# Side-chain replacements in a nanobody against the toxin CcdB

An arginine on a short helix marks this site on CcdB, a toxin from Caulobacteraceae. Beside it lie a largely hydrophobic patch of strand residues and the loops around them. The binder is a nanobody (VHH).

Target sequence: MGDASRTHRPVRHLWRRPPQLVIRQFDIIENPSPRSRQIAPYLVLVQSHLYDEGPTAVVAPLLDMPEPARVTRVSLSVQFDGKPYLLMLSELGSVERRTLGRSLGSLRDREDDIRRALDRLFTGF

Starting nanobody: QVQLQESGGGLVQPGGSLRLSCAASGFNFDFEFMNWVRQAPEKGLEWVSAIFFSANLRYYKDSVKGRFTVSRDNAKNTLYLQMNSLKPEDAAQYYCAKLNFVTDDDFDYRGQGTQVTVSS

Here is the predicted structure of the unmutated complex.
């Protein structure tokens, strides 16, 4: 019969919270930053899954697309939830992963366009 | 260091017009996405308008579309907001801001603001 008066050292680092979210490259997430959200209501994860174990993630903003918007070589007009948005790949940022919520959708069907725009941003071609 | 100085606020009647200016220094203004934000009493900071470094790409909050026009003069490092058909709900302290769109950290890069008052 065990002695309940023994030291209670909770092993809290061994308890992992259940994953609430699986976030993949090109997923659309609500912008967690209250003031930035007014301009860019969503963020898109552009970081490869090969680098998704760190504390931060590289994202690009989705802005409400004004009419008439003009795309650049480093931005894309995309559709989400029946509305047009402007994906601003020149406006990359780093955010803390723990602030990101659940995936709301994905721009994986635009992967080639996104990759070409990022390539233009970084190489100039 | 980043410096922003707003001017051009004042008292107007409903339906009136004002033109706000923002003098910028301490960063490469030509390549920044510049913003107007405002704060009314008892309200948080509200985004109003933005202009990309290309003057052809402009953004507006829905409530000001057709009434406000954002513009920039890169030779003078100056951002403008032409406000027409002003309404009482437009009354606020107006700030220009250098922002990115993925964190709130850049909201600290704003000036002292300029007051717009719309009297009935």

Every structure and binding effect described here is a computed prediction, not a measurement. Numbering runs sequentially along each chain and follows no antibody scheme.

At the start, the binder's Asp104, Phe107 and Leu45 gather around target Arg35. From the CDR3 loop, Phe101 and Val102 reach the hydrophobic patch around target Pro61, while Phe33 of CDR1 and Tyr59 of CDR2 rest on target Leu63. Each candidate is made from the best design so far, called the parent, and compared with it.

## R58G/F101V

Predicted affinity is reduced after R58G/F101V. In the parent, Arg58 only grazes target Pro66, whereas Phe101 lies against target Ile39, Pro61 and Leu63. The candidate has no reliable pose, so its contacts are unknown. Valine may be too short for that surface, though glycine could also loosen CDR2.

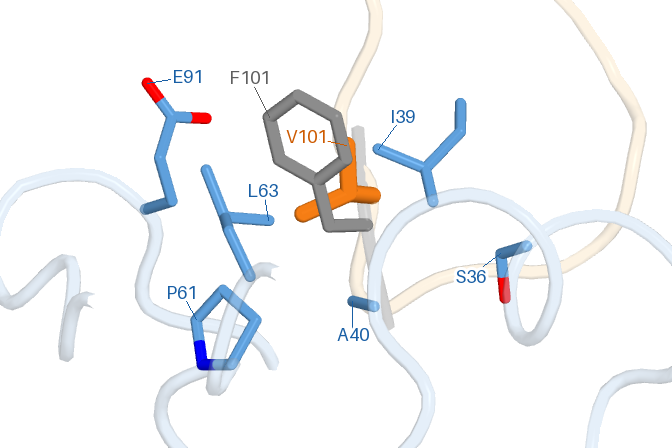
F101V, with the old side chain gray and the new one orange, among target residues in blue, including Ile39, Pro61 and Leu63. Here and below, any dashes link polar atoms that lie close in one sampled model; the discussion ignores those that don't recur across predictions.

## F33I/Y59E

With F33I/Y59E, binding drops, per the model. Both parent rings touch target Leu63, and Tyr59 also meets target Pro66. The candidate cannot be placed with confidence. Losing aromatic surface and bringing a charge to a nonpolar patch are both plausible costs.

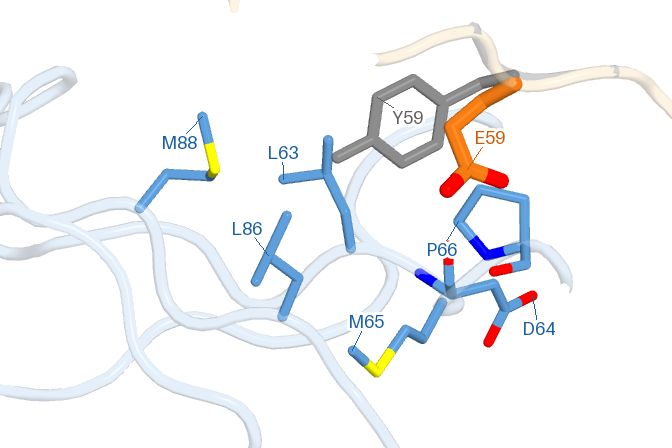
Y59E laid onto the parent's pose, near target Leu63, Asp64 and Pro66.

## R58Y/V102H

R58Y/V102H likely makes a looser binder. The parent's Val102 nestles among target Leu43, Val59, Pro61 and Gly93, where a larger, polar histidine probably fits poorly. No dependable pose emerges, and a contribution from R58Y cannot be excluded.

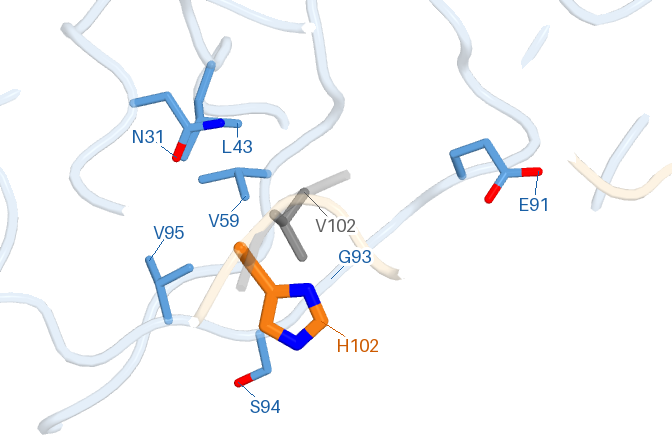
V102H beside target Leu43, Val59 and Gly93.

## V102R/F107S

V102R/F107S is probably a worse binder, and its position on the target is uncertain. Arginine brings a long, charged chain to valine's nonpolar niche, while serine removes the ring that lies against target Arg35. Either could account for the decline.

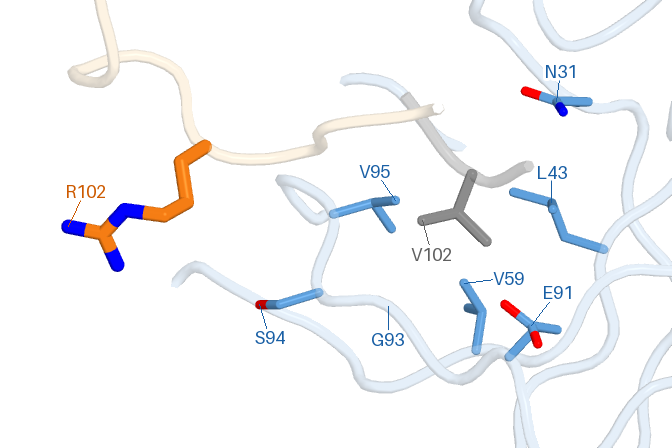
V102R overlaid on the parent's pose, with target Leu43, Val59 and Val95.

## R58G/V102R

Computed affinity is reduced after R58G/V102R, again without a trustworthy pose. Arg58 offers little direct contact to lose, so suspicion falls on burying a charge at binder position 102. Neither replacement is tested alone, however.

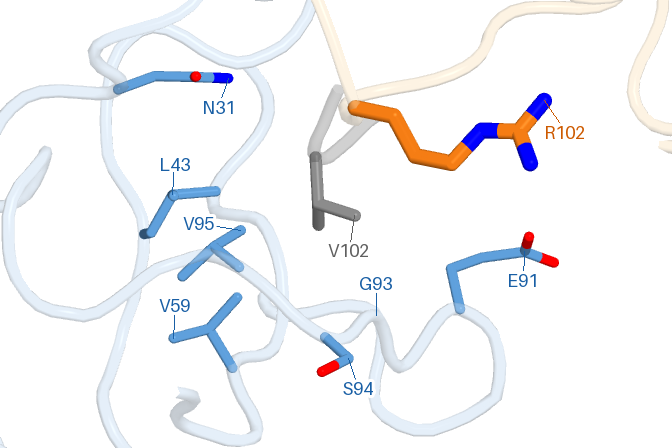
V102R on the parent's pose, near target Val59, Glu91 and Gly93.

## L57F/F107L

With L57F/F107L, modelled binding holds about steady, and the parent stays. The binder's Leu57 only brushes the target, while Phe57 lies against target Arg70, Val71, Thr72 and Leu86. Leu107 keeps the contact with target Arg35, and binder Asn100 gains a backbone hydrogen bond to target Ser36. Added contacts evidently need not improve a design.

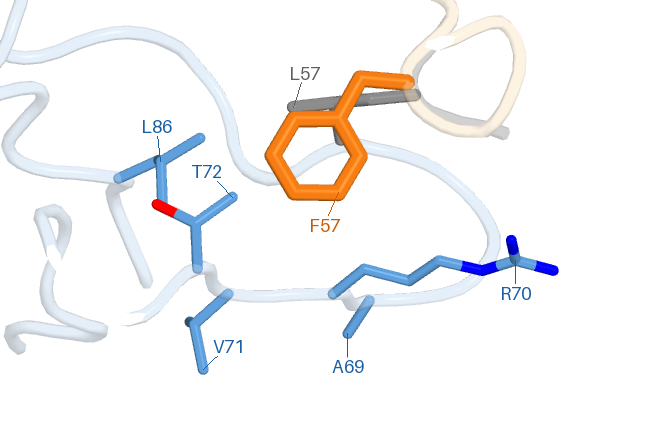
L57F beside target Arg70, Val71, Thr72 and Leu86.

## D104G

D104G likely makes the binder neither tighter nor looser, and is not kept. Asp104 forms a salt bridge with target Arg35 and hydrogen bonds to Arg35 and Ser36; glycine hardly reaches them. Binder Thr103 also loses its backbone bond to Ser36, while Phe53, Leu57 and Tyr59 gain contacts with target Thr72, Pro66 and Ile39, respectively. These gains may compensate, or the polar bonds may be worth little because water competes for them.

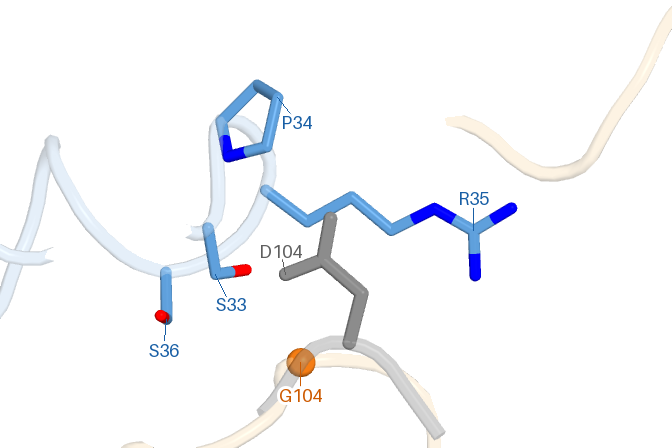
D104G beside target Ser33, Pro34, Arg35 and Ser36.

## V102K

V102K probably weakens binding. This replacement isolates position 102: valine sits against target Leu43, Val59, Pro61 and Gly93, and lysine leaves no convincing pose. The likely lesson is that this niche cannot accommodate a long side chain whose charge needs water.

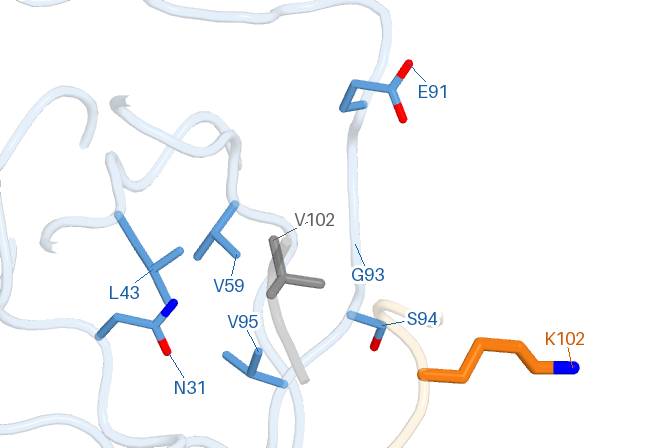
V102K superimposed on the parent's pose, near target Leu43, Val59 and Gly93.

## V102E/D104S

Expected affinity is reduced after V102E/D104S, and the pose is unresolved. Since the binder tolerates losing the Asp104 side chain, glutamate is the likelier culprit. By inference, the niche suits a negative charge no better than a positive one.

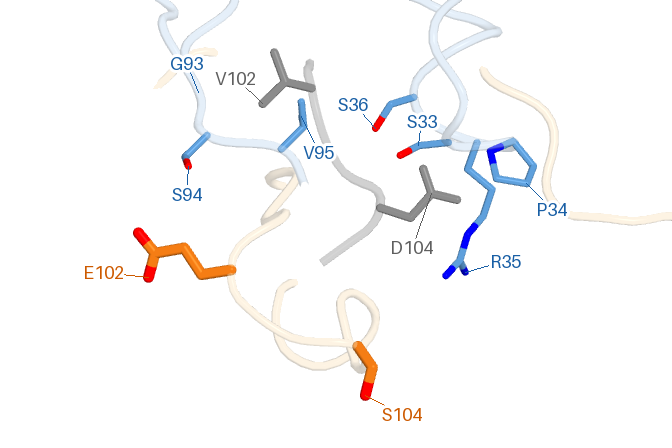
V102E/D104S on the parent's pose, with target Arg35, Ser36, Gly93 and Val95.

## F101H

With F101H, predicted binding drops, and no reliable arrangement is found. Histidine keeps a flat ring but adds polar nitrogens where phenylalanine meets target Ile39, Pro61 and Leu63. That surface seems to need hydrophobicity, which a ring alone does not guarantee.

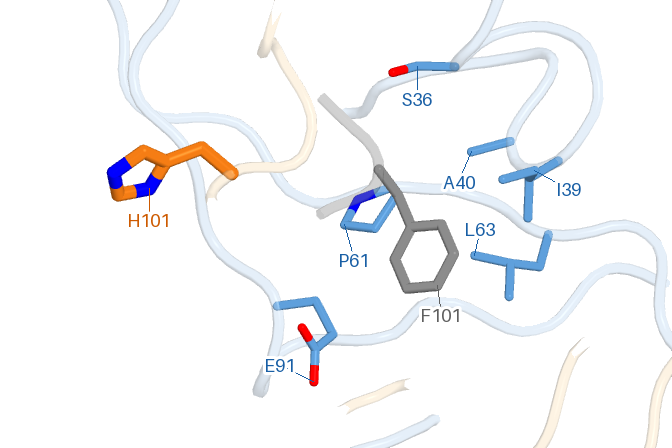
F101H laid onto the parent's pose, among target Ile39, Pro61 and Leu63.

## N100S/F107Y

N100S/F107Y likely makes a tighter binder, and it becomes the parent. Ser100, like the asparagine before it, only skims the target near Ser36. Tyr107 has no consistent contact, although Phe107 rests on target Arg35. The contacts do not explain the gain, and neither replacement can be credited alone.

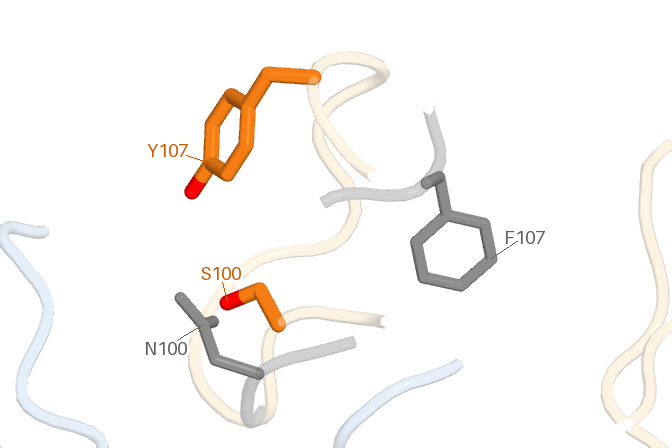
N100S/F107Y, with the old binder laid onto the new pose and no target residue near enough to draw.

## L57H/V102I

L57H/V102I is probably neutral for binding and is not carried forward. Binder position 57 trades target Ala69 for Met65, which binder Phe52 and Tyr59 now touch too. Ile102 keeps most of valine's neighbours, exchanges target Val95 for Leu92, and adds a backbone hydrogen bond to target Ser33. The niche appears to accept a slightly larger side chain that stays nonpolar.

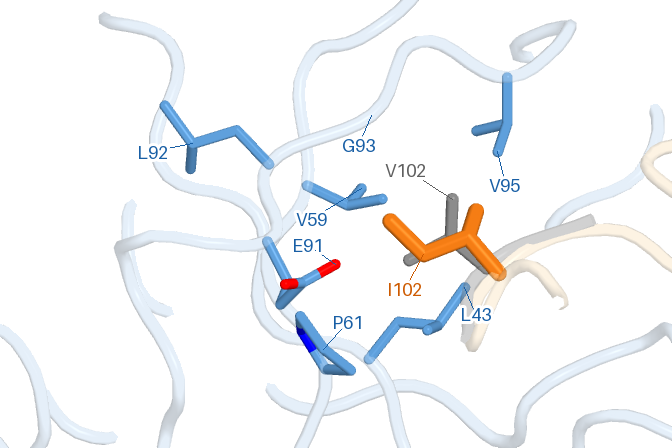
V102I among target Leu43, Val59, Pro61 and Leu92.

## L57K/D104S

Predicted affinity is greatly reduced after L57K/D104S, with no credible pose. In the parent, Leu57 touches target Ala69, and Asp104 bonds to target Arg35 and Ser36. Both replacements make the binder more positive, perhaps unfavorably near target Arg70 and Arg35. Both positions tolerate other changes, so lost contacts alone hardly explain so large a fall.

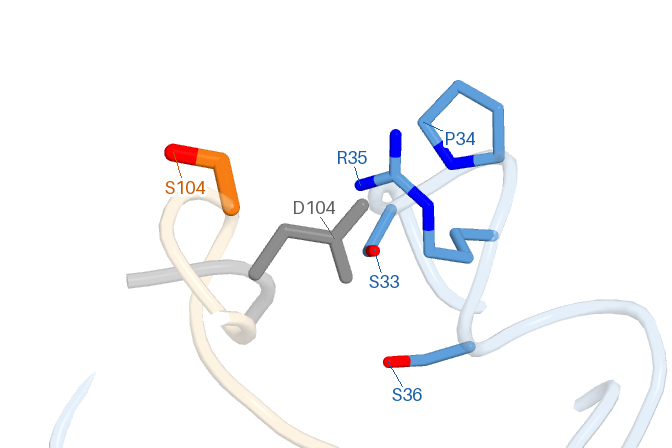
D104S beside target Ser33, Pro34, Arg35 and Ser36.

## F101L

With F101L, binding rises, per the model, and this candidate becomes the parent. Leucine retains phenylalanine's contacts with target Ile39, Pro61, Leu63 and Glu91, although the backbone hydrogen bond to target Asn31 is absent here. A branched hydrocarbon may fit this surface better than a flat ring, with more reach than valine and none of histidine's polarity.

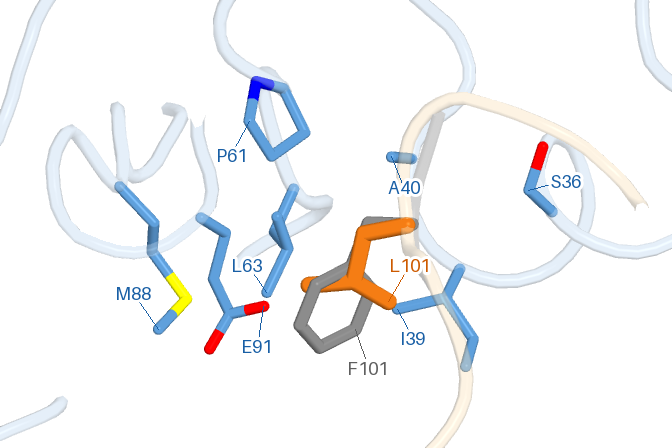
F101L among target Ile39, Pro61, Leu63 and Glu91.

## F53Y/V102Q

F53Y/V102Q likely makes a much looser binder, one that cannot be reliably positioned. The parent's Phe53 touches target Thr72, while Val102 fills its niche, now including target Ala60 and Val95. Glutamine's amide may be costly to bury even without a charge, though the new hydroxyl at position 53 could share the blame.

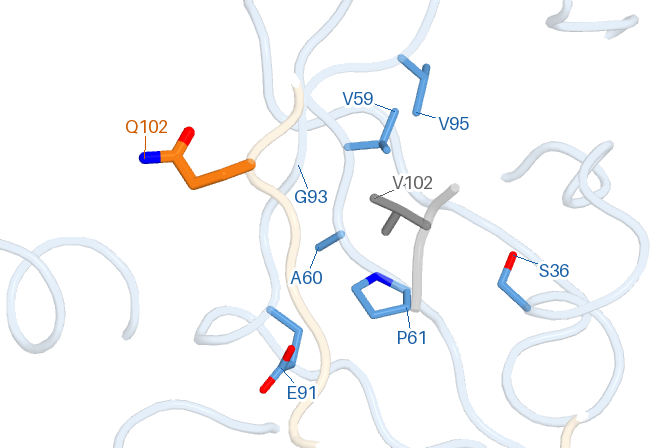
V102Q overlaid on the parent's pose, near target Val59, Ala60, Pro61 and Val95.

## A50F/S100N

A50F/S100N is probably a far worse binder. Ala50 scarcely reaches target Ile39, whereas Phe50 presses against Ile39 and Leu63. Binder Phe33 loses those same partners and meets target Glu91 instead, and Leu57 loses target Met65. The new ring may be displacing a useful neighbour. Asn100 still only grazes target Ser36, but it reverses part of an earlier favorable pair and may matter too.

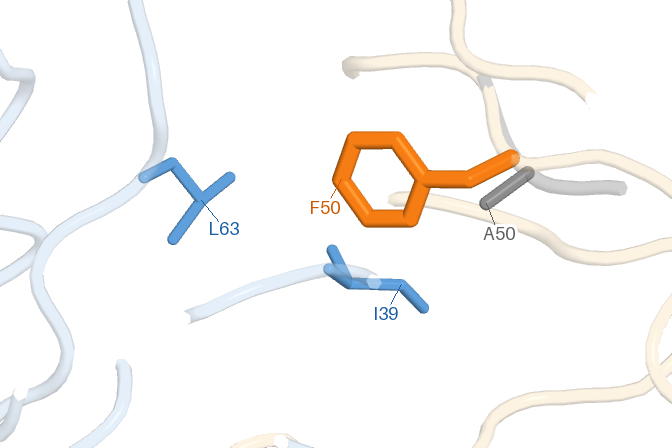
A50F beside target Ile39 and Leu63.

## Y59F/T103A

Computed affinity is improved after Y59F/T103A, and both replacements carry forward. Tyr59 touches target Ile39 and hydrogen-bonds to the backbone of target Asp64; Phe59 instead settles among target Leu63, Met65, Pro66, Leu86 and Met88. Dropping the hydroxyl may free the ring to enter this nonpolar patch, though the pair is not separated. Ala103 largely gives up threonine's contact with target Val95.

The wider interface shifts too. Binder Leu45 and Trp47 regain backbone hydrogen bonds to target Gln38, and Leu57 takes over target Thr72 from Phe53. Binder Phe33 and Phe52 lose target Ile39 and Leu86, respectively.

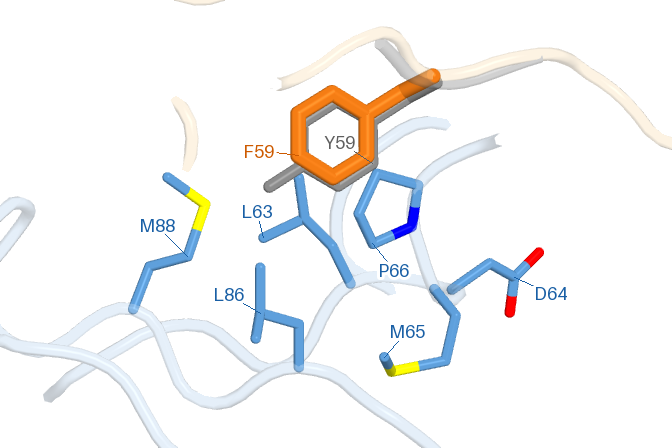
Y59F, with the old binder laid onto the new pose, near target Leu63, Met65, Pro66, Leu86 and Met88.

## A103T/Y107F

With A103T/Y107F, predicted binding is about unchanged, so the parent stays. Thr103 recovers target Val95, and either ring at position 107 lies on target Arg35. Binder Asp104 gains a salt bridge to that arginine as Asp105 loses a backbone bond to it. This double reversal hints that Y59F and N100S matter more than their partners, although opposing effects could cancel.

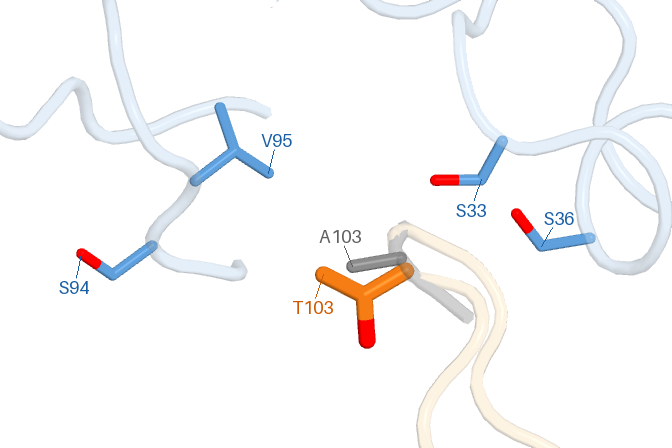
A103T beside target Ser33, Ser36, Ser94 and Val95.

## What this target wants from a binder

The best design carries Y59F/N100S/F101L/T103A/F107Y. It is predicted to bind far better than the starting nanobody, with a confidently modelled interface.

Final nanobody: QVQLQESGGGLVQPGGSLRLSCAASGFNFDFEFMNWVRQAPEKGLEWVSAIFFSANLRFYKDSVKGRFTVSRDNAKNTLYLQMNSLKPEDAAQYYCAKLSLVADDDYDYRGQGTQVTVSS

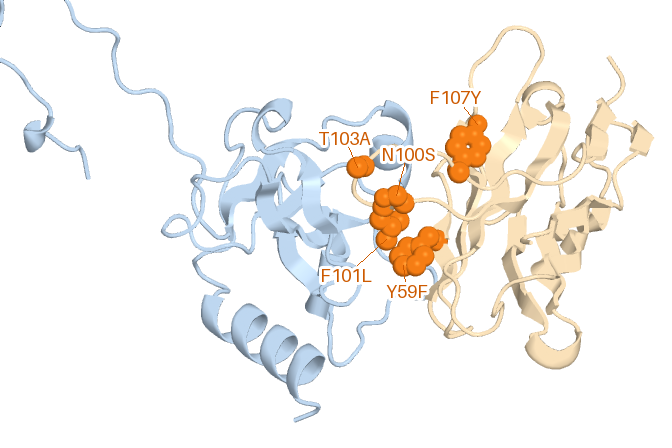
The whole final complex, with the target pale blue, the binder pale orange and side chains that differ from the start as orange spheres.

The predictions favor a closely fitted hydrophobic centre. Binder position 102 suits valine or isoleucine against target Leu43, Val59, Pro61 and Gly93. At position 101, leucine does best of the residues tried against target Ile39 and Pro61. Phenylalanine at 59 covers the patch from target Leu63 to Met88, and serine is favored at 100 for reasons the contacts do not reveal, though the evidence for both comes from paired replacements.

Around that centre, the binder's framework makes backbone hydrogen bonds to target Gln38, and CDR3 surrounds target Arg35. The demands near this arginine seem looser: the salt bridge is dispensable, and phenylalanine, tyrosine or leucine can serve at binder position 107.

The predictions argue against polar or charged side chains at binder positions 101 and 102. More tentatively, they disfavor bulk at 50 and adding a positive charge at 57 while removing the negative one at 104. Overall, they reward a good nonpolar fit more than extra contacts.